# Substitutions in a minibinder against biotin carboxyl carrier protein

The target is the biotin carboxyl carrier protein of acetyl-CoA carboxylase from Planctomycetia.

Target sequence: MAESPTGPSGEQPDPDNVRRIHRLVRMMQQYDLTAIDLVEGPTTIRLRRRTEAALPGPSHAAPALPAPTQAAAPLPGPSAAAPSAAPTAPPPAPEVDGLLIESPMVGTYYQSSAPDAPPFVTVGATVRPETTVCIIEAMKVFTEIPAGVSGRIAEILVQDKQPVEFGQPLFRVVPS

Starting binder: GESELERQRRLYEKNMAIIRAFNRFLEEELGIDVSDDDFSVRLRRHKDYTEFRYEAPGFRIRVYVRN

Folding the sequences together gives this model.
């Protein structure tokens, strides 16, 4: 037998897909998401918030992708007021030889994107604020951690697969 | 202003709320077992947005949110 008939086959867009799209649109509004791409079996849903991509014409030859309907126009929904503290915190004084990159979450430290991949950074590497320096994993959520500073990695303070806590120093960086 | 650690913590909490909502959607609407060993989600932060990439056999989801 060449192909297994596993999974949902033959299902066409119907009330279930309409319900799914409505839920996705509500989540986009609630969390201010800009795009969702979902592909499951024969079903493709693509939702966009700011600018609707030009759709293929609904001609006889173009299968109507589940139209990203703009049924829910983005509403101007005022959020709760932003609670802000006064911006008076003094800059943290650098400890000897630089700054620390600290973990923003509890989890497990990984030095690379895969077990056989090279580390994101090594001692001596130059980083920019957007440079990914590691992954912290919690409950199957793998979060790439950016450096948040510019400079050179002076020391790596944790080991691959080490548990880490909020605020735990991961890297020491000499600014450049 | 907000320290970099506080900013990363705030973004982490926001991203976890989004993940919880999507996990509920996946379970309720698609019947996907989010506790499956083959299910995971990767968060990649770009300069102006964060990408959520769900990794599991049989489907592909990417979600984008402004930072």
């Amino acid at each position: 037998m060449a192909e297994s008939p596993t999974g949902p086959s033959g299902e066409q867009p119907d009330p279930d897909n309409v319900r799914r799209i409505h839920r996705l649109v509500r989540m986009m509004q609630q969390y201010d998401l800009t795009a969702i791409d979902l592909v499951e079996g024969p079903t493709t849903i693509r939702l966009r918030r700011r600018t609707e991509a030009a759709l293929p014409g609904p001609s006889h030859a173009a299968p109507a992708l589940p139209a990203p309907t703009q049924a829910a126009a983005p509403l101007p929904g005022p959020s709760a007021a932003a609670p802000s503290a006064a911006p008076t915190a003094p800059p943290p004084a650098p400890e000897v030889d630089g700054l620390l990159i600290e973990s923003p979450m509890v989890g497990t430290y990984y030095q690379s994107s895969a077990p056989d991949a090279p580390p994101f950074v090594t001692v001596g590497a130059t980083v920019r604020p957007e440079t990914t320096v590691c992954i912290i994993e919690a409950m199957k959520v793998f979060t790439e951690i950016p450096a948040g500073v510019s400079g050179r990695i002076a020391e790596i303070l944790v080991q691959d697969k080490q548990p880490v806590e909020f605020g735990q120093p991961l890297f020491r960086v000499v600014p450049s | 202003g907000e320290s970099e650690l506080e900013r990363q913590r705030r973004l982490y909490e926001k991203n976890m709320a989004i993940i919880r909502a999507f996990n509920r959607f996946l379970e309720e609407e698609l019947g996907i077992d989010v506790s499956d060993d083959d299910f995971s989600v990767r968060l990649r932060r770009h300069k102006d947005y964060t990408e959520f990439r769900y990794e599991a056999p049989g489907f592909r989801i990417r979600v984008y949110v402004r930072n």

Every structure and outcome described here is computed, and none comes from a binding measurement.

## D37T and I61T

Together, D37T and I61T leave predicted binding essentially unchanged. Binder position 37, in a loop, only grazes target K140 with either side chain. On the binder's third strand, threonine is β-branched like I61 and still rests against target L38, which may explain the tolerance. The starting design remains the template, the best design so far and the basis for the next mutant.

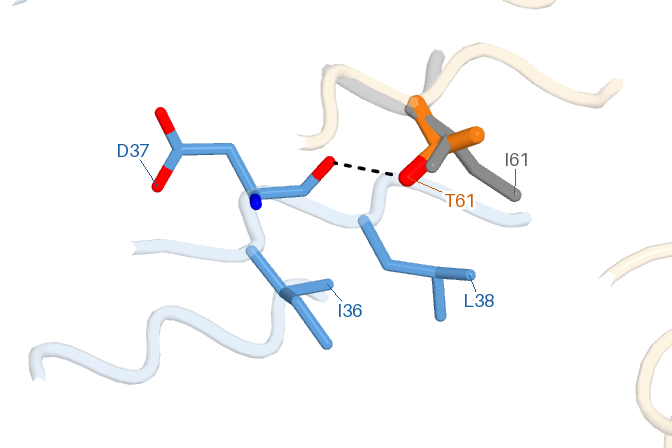
I61T beside target I36, D37 and L38, with the old side chain gray, the new one orange and target residues blue. Only one of the repeated predictions is pictured each time, with dashes for its possible hydrogen bonds; the text counts only contacts that most of the models share.

## A17R and K47R

The mutant with A17R and K47R is superior by the score. Helix position 17 has only marginal contact with target Y31 before and after, and loop position 47 has no lasting target contact. The contacts do not explain the gain, and neither substitution can be credited alone. Both enter the template.

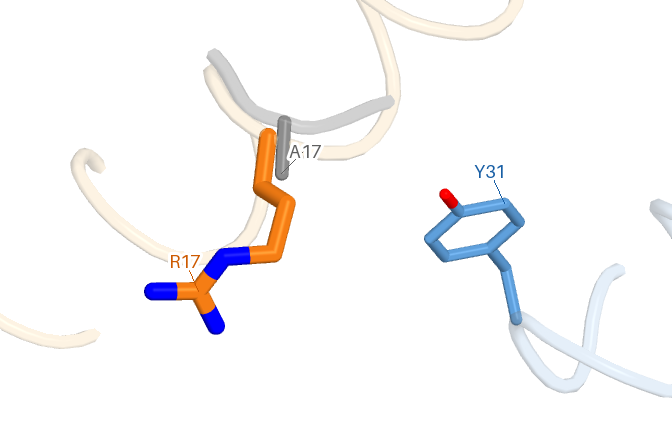
A17R beside target Y31.

## L43M

L43M is predicted to diminish binding. On the binder's first strand, L43 lies against target V141 and T143 while its backbone hydrogen-bonds to target F142 and E144. Methionine preserves the backbone bonds and the T143 contact but loses V141. Its flexible, unbranched side chain may fit less snugly, and the template keeps leucine.

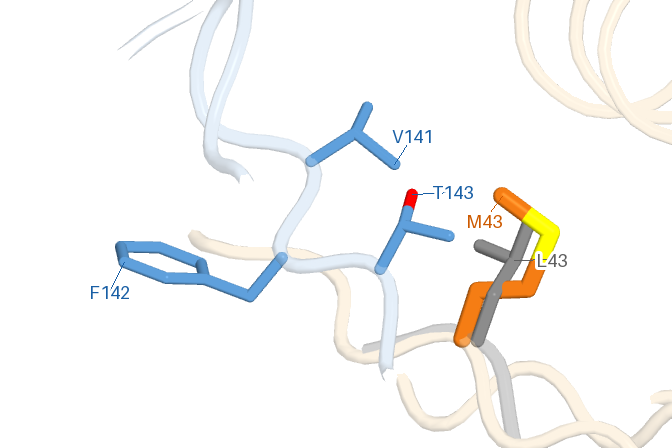
L43M with target V141, F142 and T143.

## L30I and R42Q

Combining L30I with R42Q gives a mutant that is inferior by the score. Near the end of the binder helix, L30 touches target R20 and L38, whereas isoleucine reaches only R20. On the first strand, R42 lies against target F142 and hydrogen-bonds to the backbone of target S113; the shorter glutamine merely brushes target F142 and E144. Either loss could matter, and neither substitution is kept.

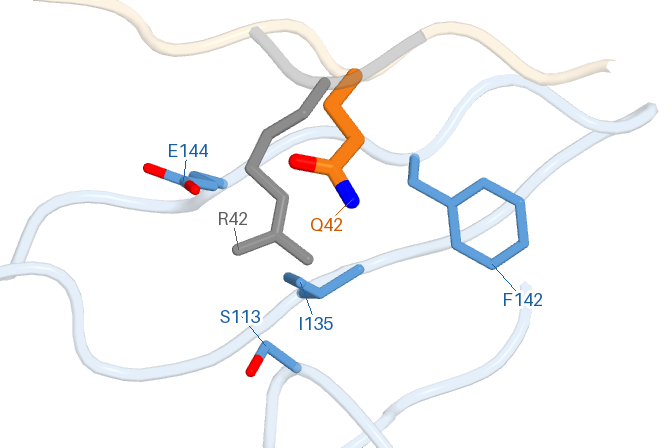
R42Q among target S113, I135, F142 and E144.

## F59P and R60Q

Predicted binding holds steady with F59P and R60Q, both on the third strand. Proline touches target E40 as phenylalanine does. Glutamine gives up arginine's packing against target V39 but retains the backbone hydrogen bonding to it, suggesting that strand pairing matters more here than the side chain. The template is unchanged.

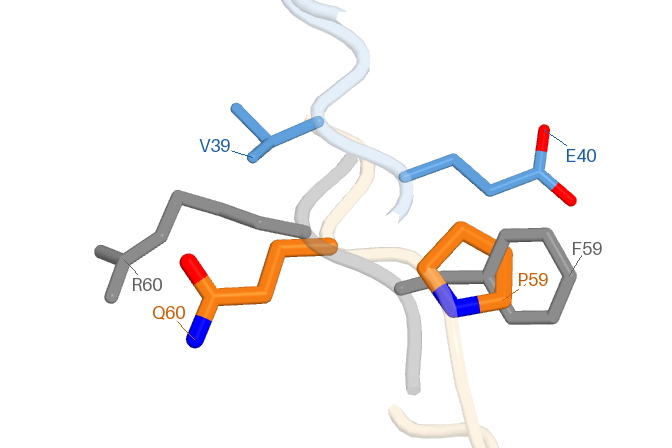
F59P and R60Q opposite target V39 and E40.

## F22R and R60L

F22R with R60L is far inferior by the score. The mutant cannot be placed reliably on the target, so its contacts are unknown. In the template, helix residue F22 nestles among target L24, M27 and I36, and R60 pairs with target V39. Putting a charge into that hydrophobic patch is a plausible cause, although R60L is not tested separately. Both are discarded.

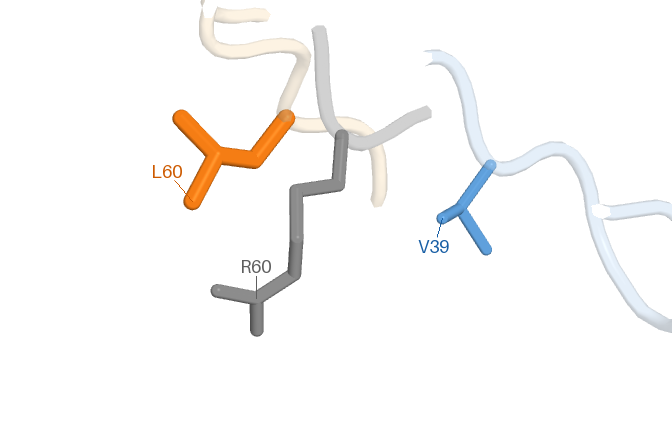
R60L near target V39, with the mutant overlaid on the template's pose.

## L43N and F59Y

With L43N and F59Y, the score is about level. Asparagine keeps the backbone pairing with target F142 and E144, no longer touches target V141, and adds a hydrogen bond to target T143. Tyrosine still packs against target E40 and now hydrogen-bonds to it. These polar bonds may offset the lost packing; losing V141, as L43M also does, need not lower the score. The template stays as it is.

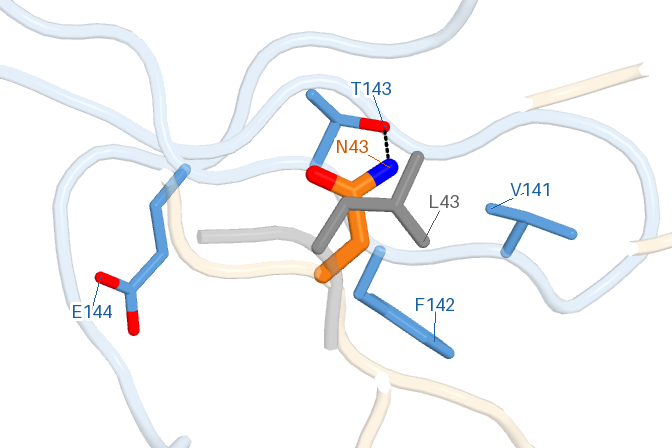
L43N alongside target V141, F142, T143 and E144.

## V41E

V41E is predicted to diminish binding sharply. Binder V41, on the first strand, packs against target V141 and forms backbone hydrogen bonds with target K140 and F142. Glutamate loses all of this and only skims F142, while binder F22 and L30 lose contacts with target L24 and R20, respectively. A carboxylate probably cannot settle into this nonpolar spot, so the strand pairing suffers too. Valine stays.

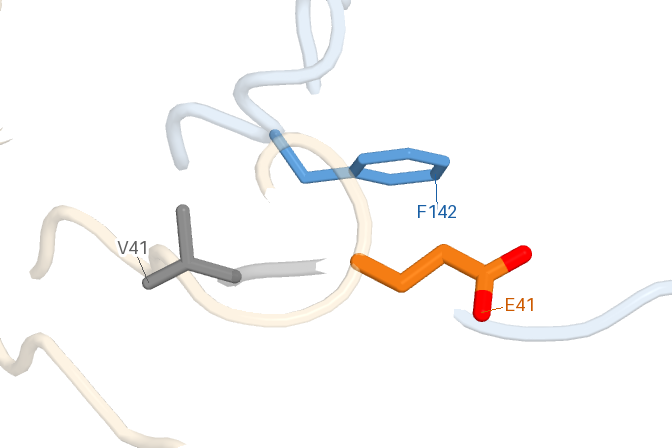
V41E near target F142, with the template overlaid on the mutant's pose.

## I18L and F22L

The helix substitutions I18L and F22L are together predicted to diminish binding. L18 keeps isoleucine's contacts with target Y31 and L33 and adds target M27. L22, however, touches only M27, losing target L24 and I36. Elsewhere, binder V41 loses its backbone bond to target K140. Leucine may be too small to replace the aromatic ring, though the pair does not isolate that effect. Neither is carried forward.

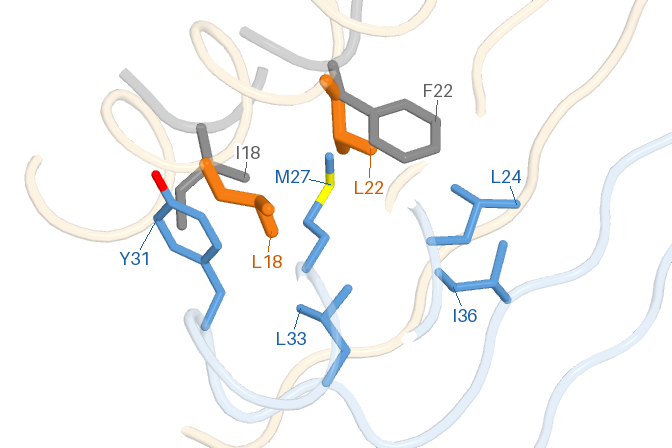
I18L and F22L facing target L24, M27, Y31, L33 and I36.

## V65P

V65P is predicted to boost binding. At the end of the third strand, proline touches target L33 just as valine does. The difference appears next door, where binder R66 gains backbone hydrogen bonding with target D32 and packs against target D32 and T34. Proline restricts the backbone and may hold R66 in a favorable position. P65 joins R17 and R47 in the template.

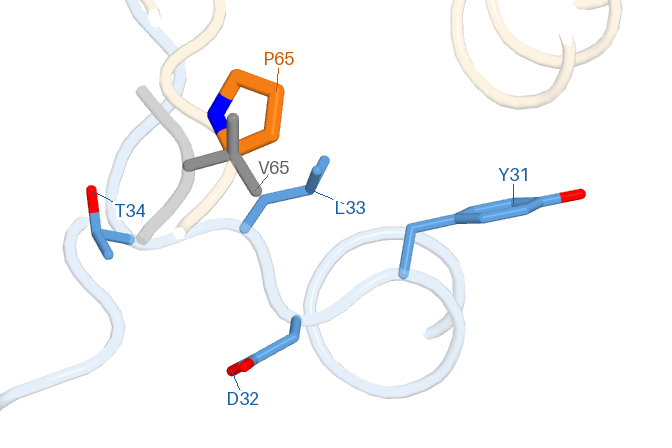
V65P beside target Y31, D32, L33 and T34.

## F59M

F59M makes little difference to the score. Methionine rests against target E40, as phenylalanine, proline and tyrosine all do at this third-strand position. Nearby, binder I61 gains contact with target L38, while binder R60 stops packing against target V39. An aromatic ring appears unnecessary at 59, but with no gain the template retains F59.

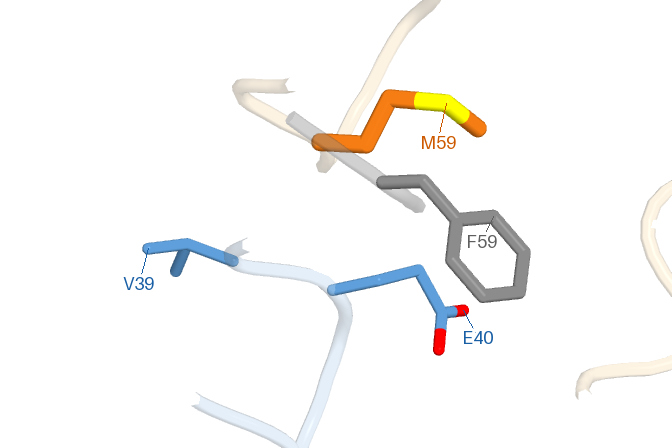
F59M next to target V39 and E40.

## Y54F

Y54F is predicted to diminish binding greatly. Neither side chain at this second-strand position makes a persistent target contact, so direct contacts cannot explain the result. Packing shifts elsewhere: binder L5, I18 and L30 lose target E102, L33 and L38, respectively, while binder F22 gains L33 and I61 gains L38. The tyrosine hydroxyl may help maintain the binder's own shape. Y54 is retained.

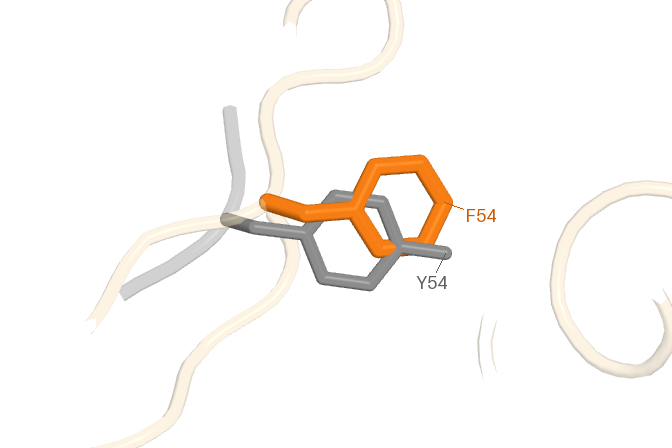
Y54F, with no target residue near enough to be drawn.

## Q8A

By the score, Q8A is on a par with the template. Early in the binder helix, Q8 touches target P104 and P146; alanine reaches only P104. The P146 contact therefore seems dispensable, and the template is left alone.

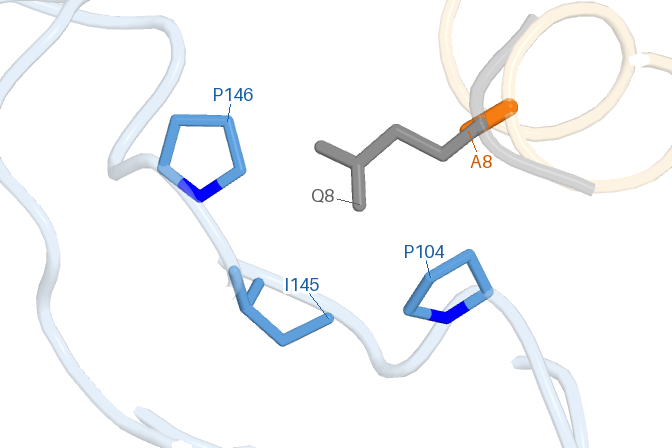
Q8A near target P104, I145 and P146.

## L5Y and F25E

A large drop in predicted binding follows L5Y and F25E, both in the helix. L5 packs against target E102, P104 and F166; tyrosine trades F166 for packing and a hydrogen bond at the backbone of target G167. F25 spans target R20, R23, L24, M27 and L38, whereas glutamate keeps only the M27 packing and forms a salt bridge with R23. Binder E29 and L30 also lose contacts. The new polar bonds apparently cannot replace the lost packing, and both substitutions are dropped.

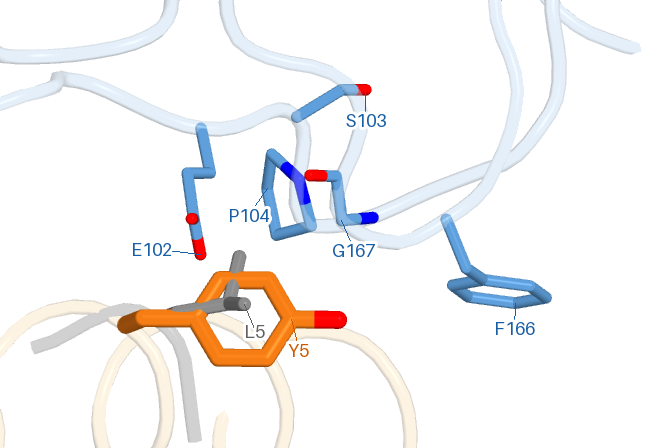
L5Y among target E102, S103, P104, F166 and G167.

## L5Y and Q8N

Pairing L5Y with Q8N yields a mutant that is far inferior by the score. Y5 now touches only target G167, losing leucine's contacts with target E102, P104 and F166. N8 keeps target P104 but loses target P146, a loss that Q8A tolerates. This points toward the bulky tyrosine, although L5Y is never tested alone. The template keeps L5 and Q8.

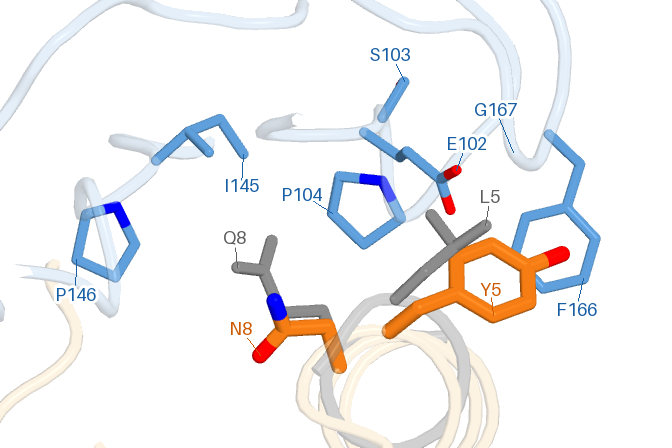
L5Y and Q8N with target E102, S103, P104, I145, P146, F166 and G167.

## Q8V

Q8V has no appreciable effect on predicted binding. Like alanine, valine touches target P104 without reaching target P146, again suggesting that this helix position does not need a long polar side chain. The substitution is not adopted.

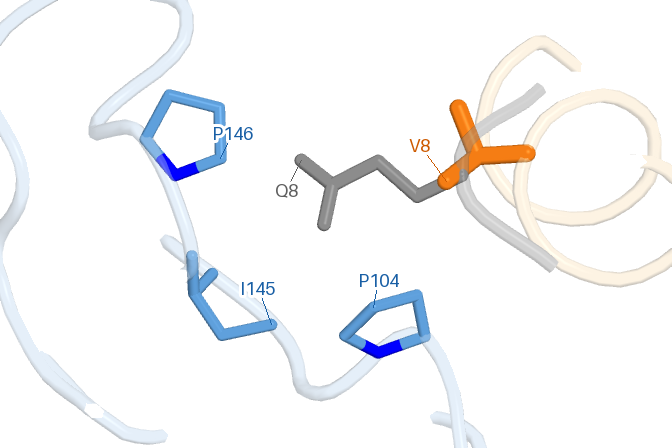
Q8V near target P104, I145 and P146.

## The resulting design

The best design carries A17R, K47R and V65P. It is far superior to the start by the score, and its interface is predicted with confidence.

Final binder: GESELERQRRLYEKNMRIIRAFNRFLEEELGIDVSDDDFSVRLRRHRDYTEFRYEAPGFRIRVYPRN

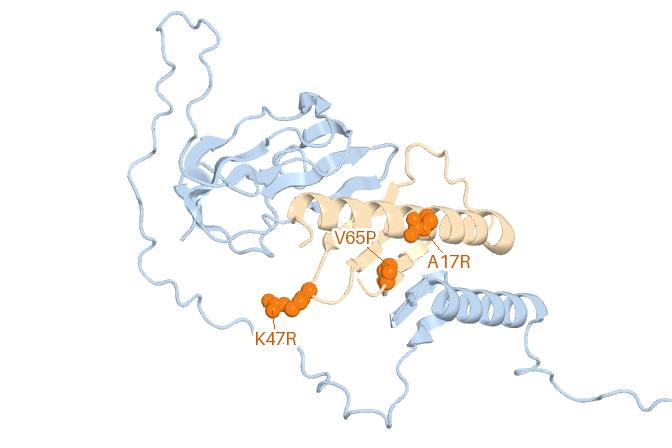
The whole final complex, with the target pale blue, the binder pale orange and side chains that differ from the start as orange spheres.

## What this target wants from a binder

The predictions favor two binder strands paired with the target backbone. Binder V41 and L43 pair along target K140 to E144, while R60, R62, Y64 and R66 pair along target D32 to V39. Position 41 favors a nonpolar valine over glutamate, position 43 leucine over methionine, and position 65 proline over valine.

Along the binder helix, the predictions favor aromatic F22 and F25 against the hydrophobic surface around target L24 and M27, with leucines at 5 and 30. This evidence comes from paired substitutions, as does the support for arginines at 17, 42 and 47. Salt bridges accompany the packing, linking binder E28 and E29 to target R23, and binder R42 and R44 to target E144.

Binder positions 8 and 59 accept varied side chains. The changes to avoid, by these predictions, are charges at 22, 25 or 41, probably tyrosine at 5, and removal of the Y54 hydroxyl, even though that residue has no lasting contact with the target.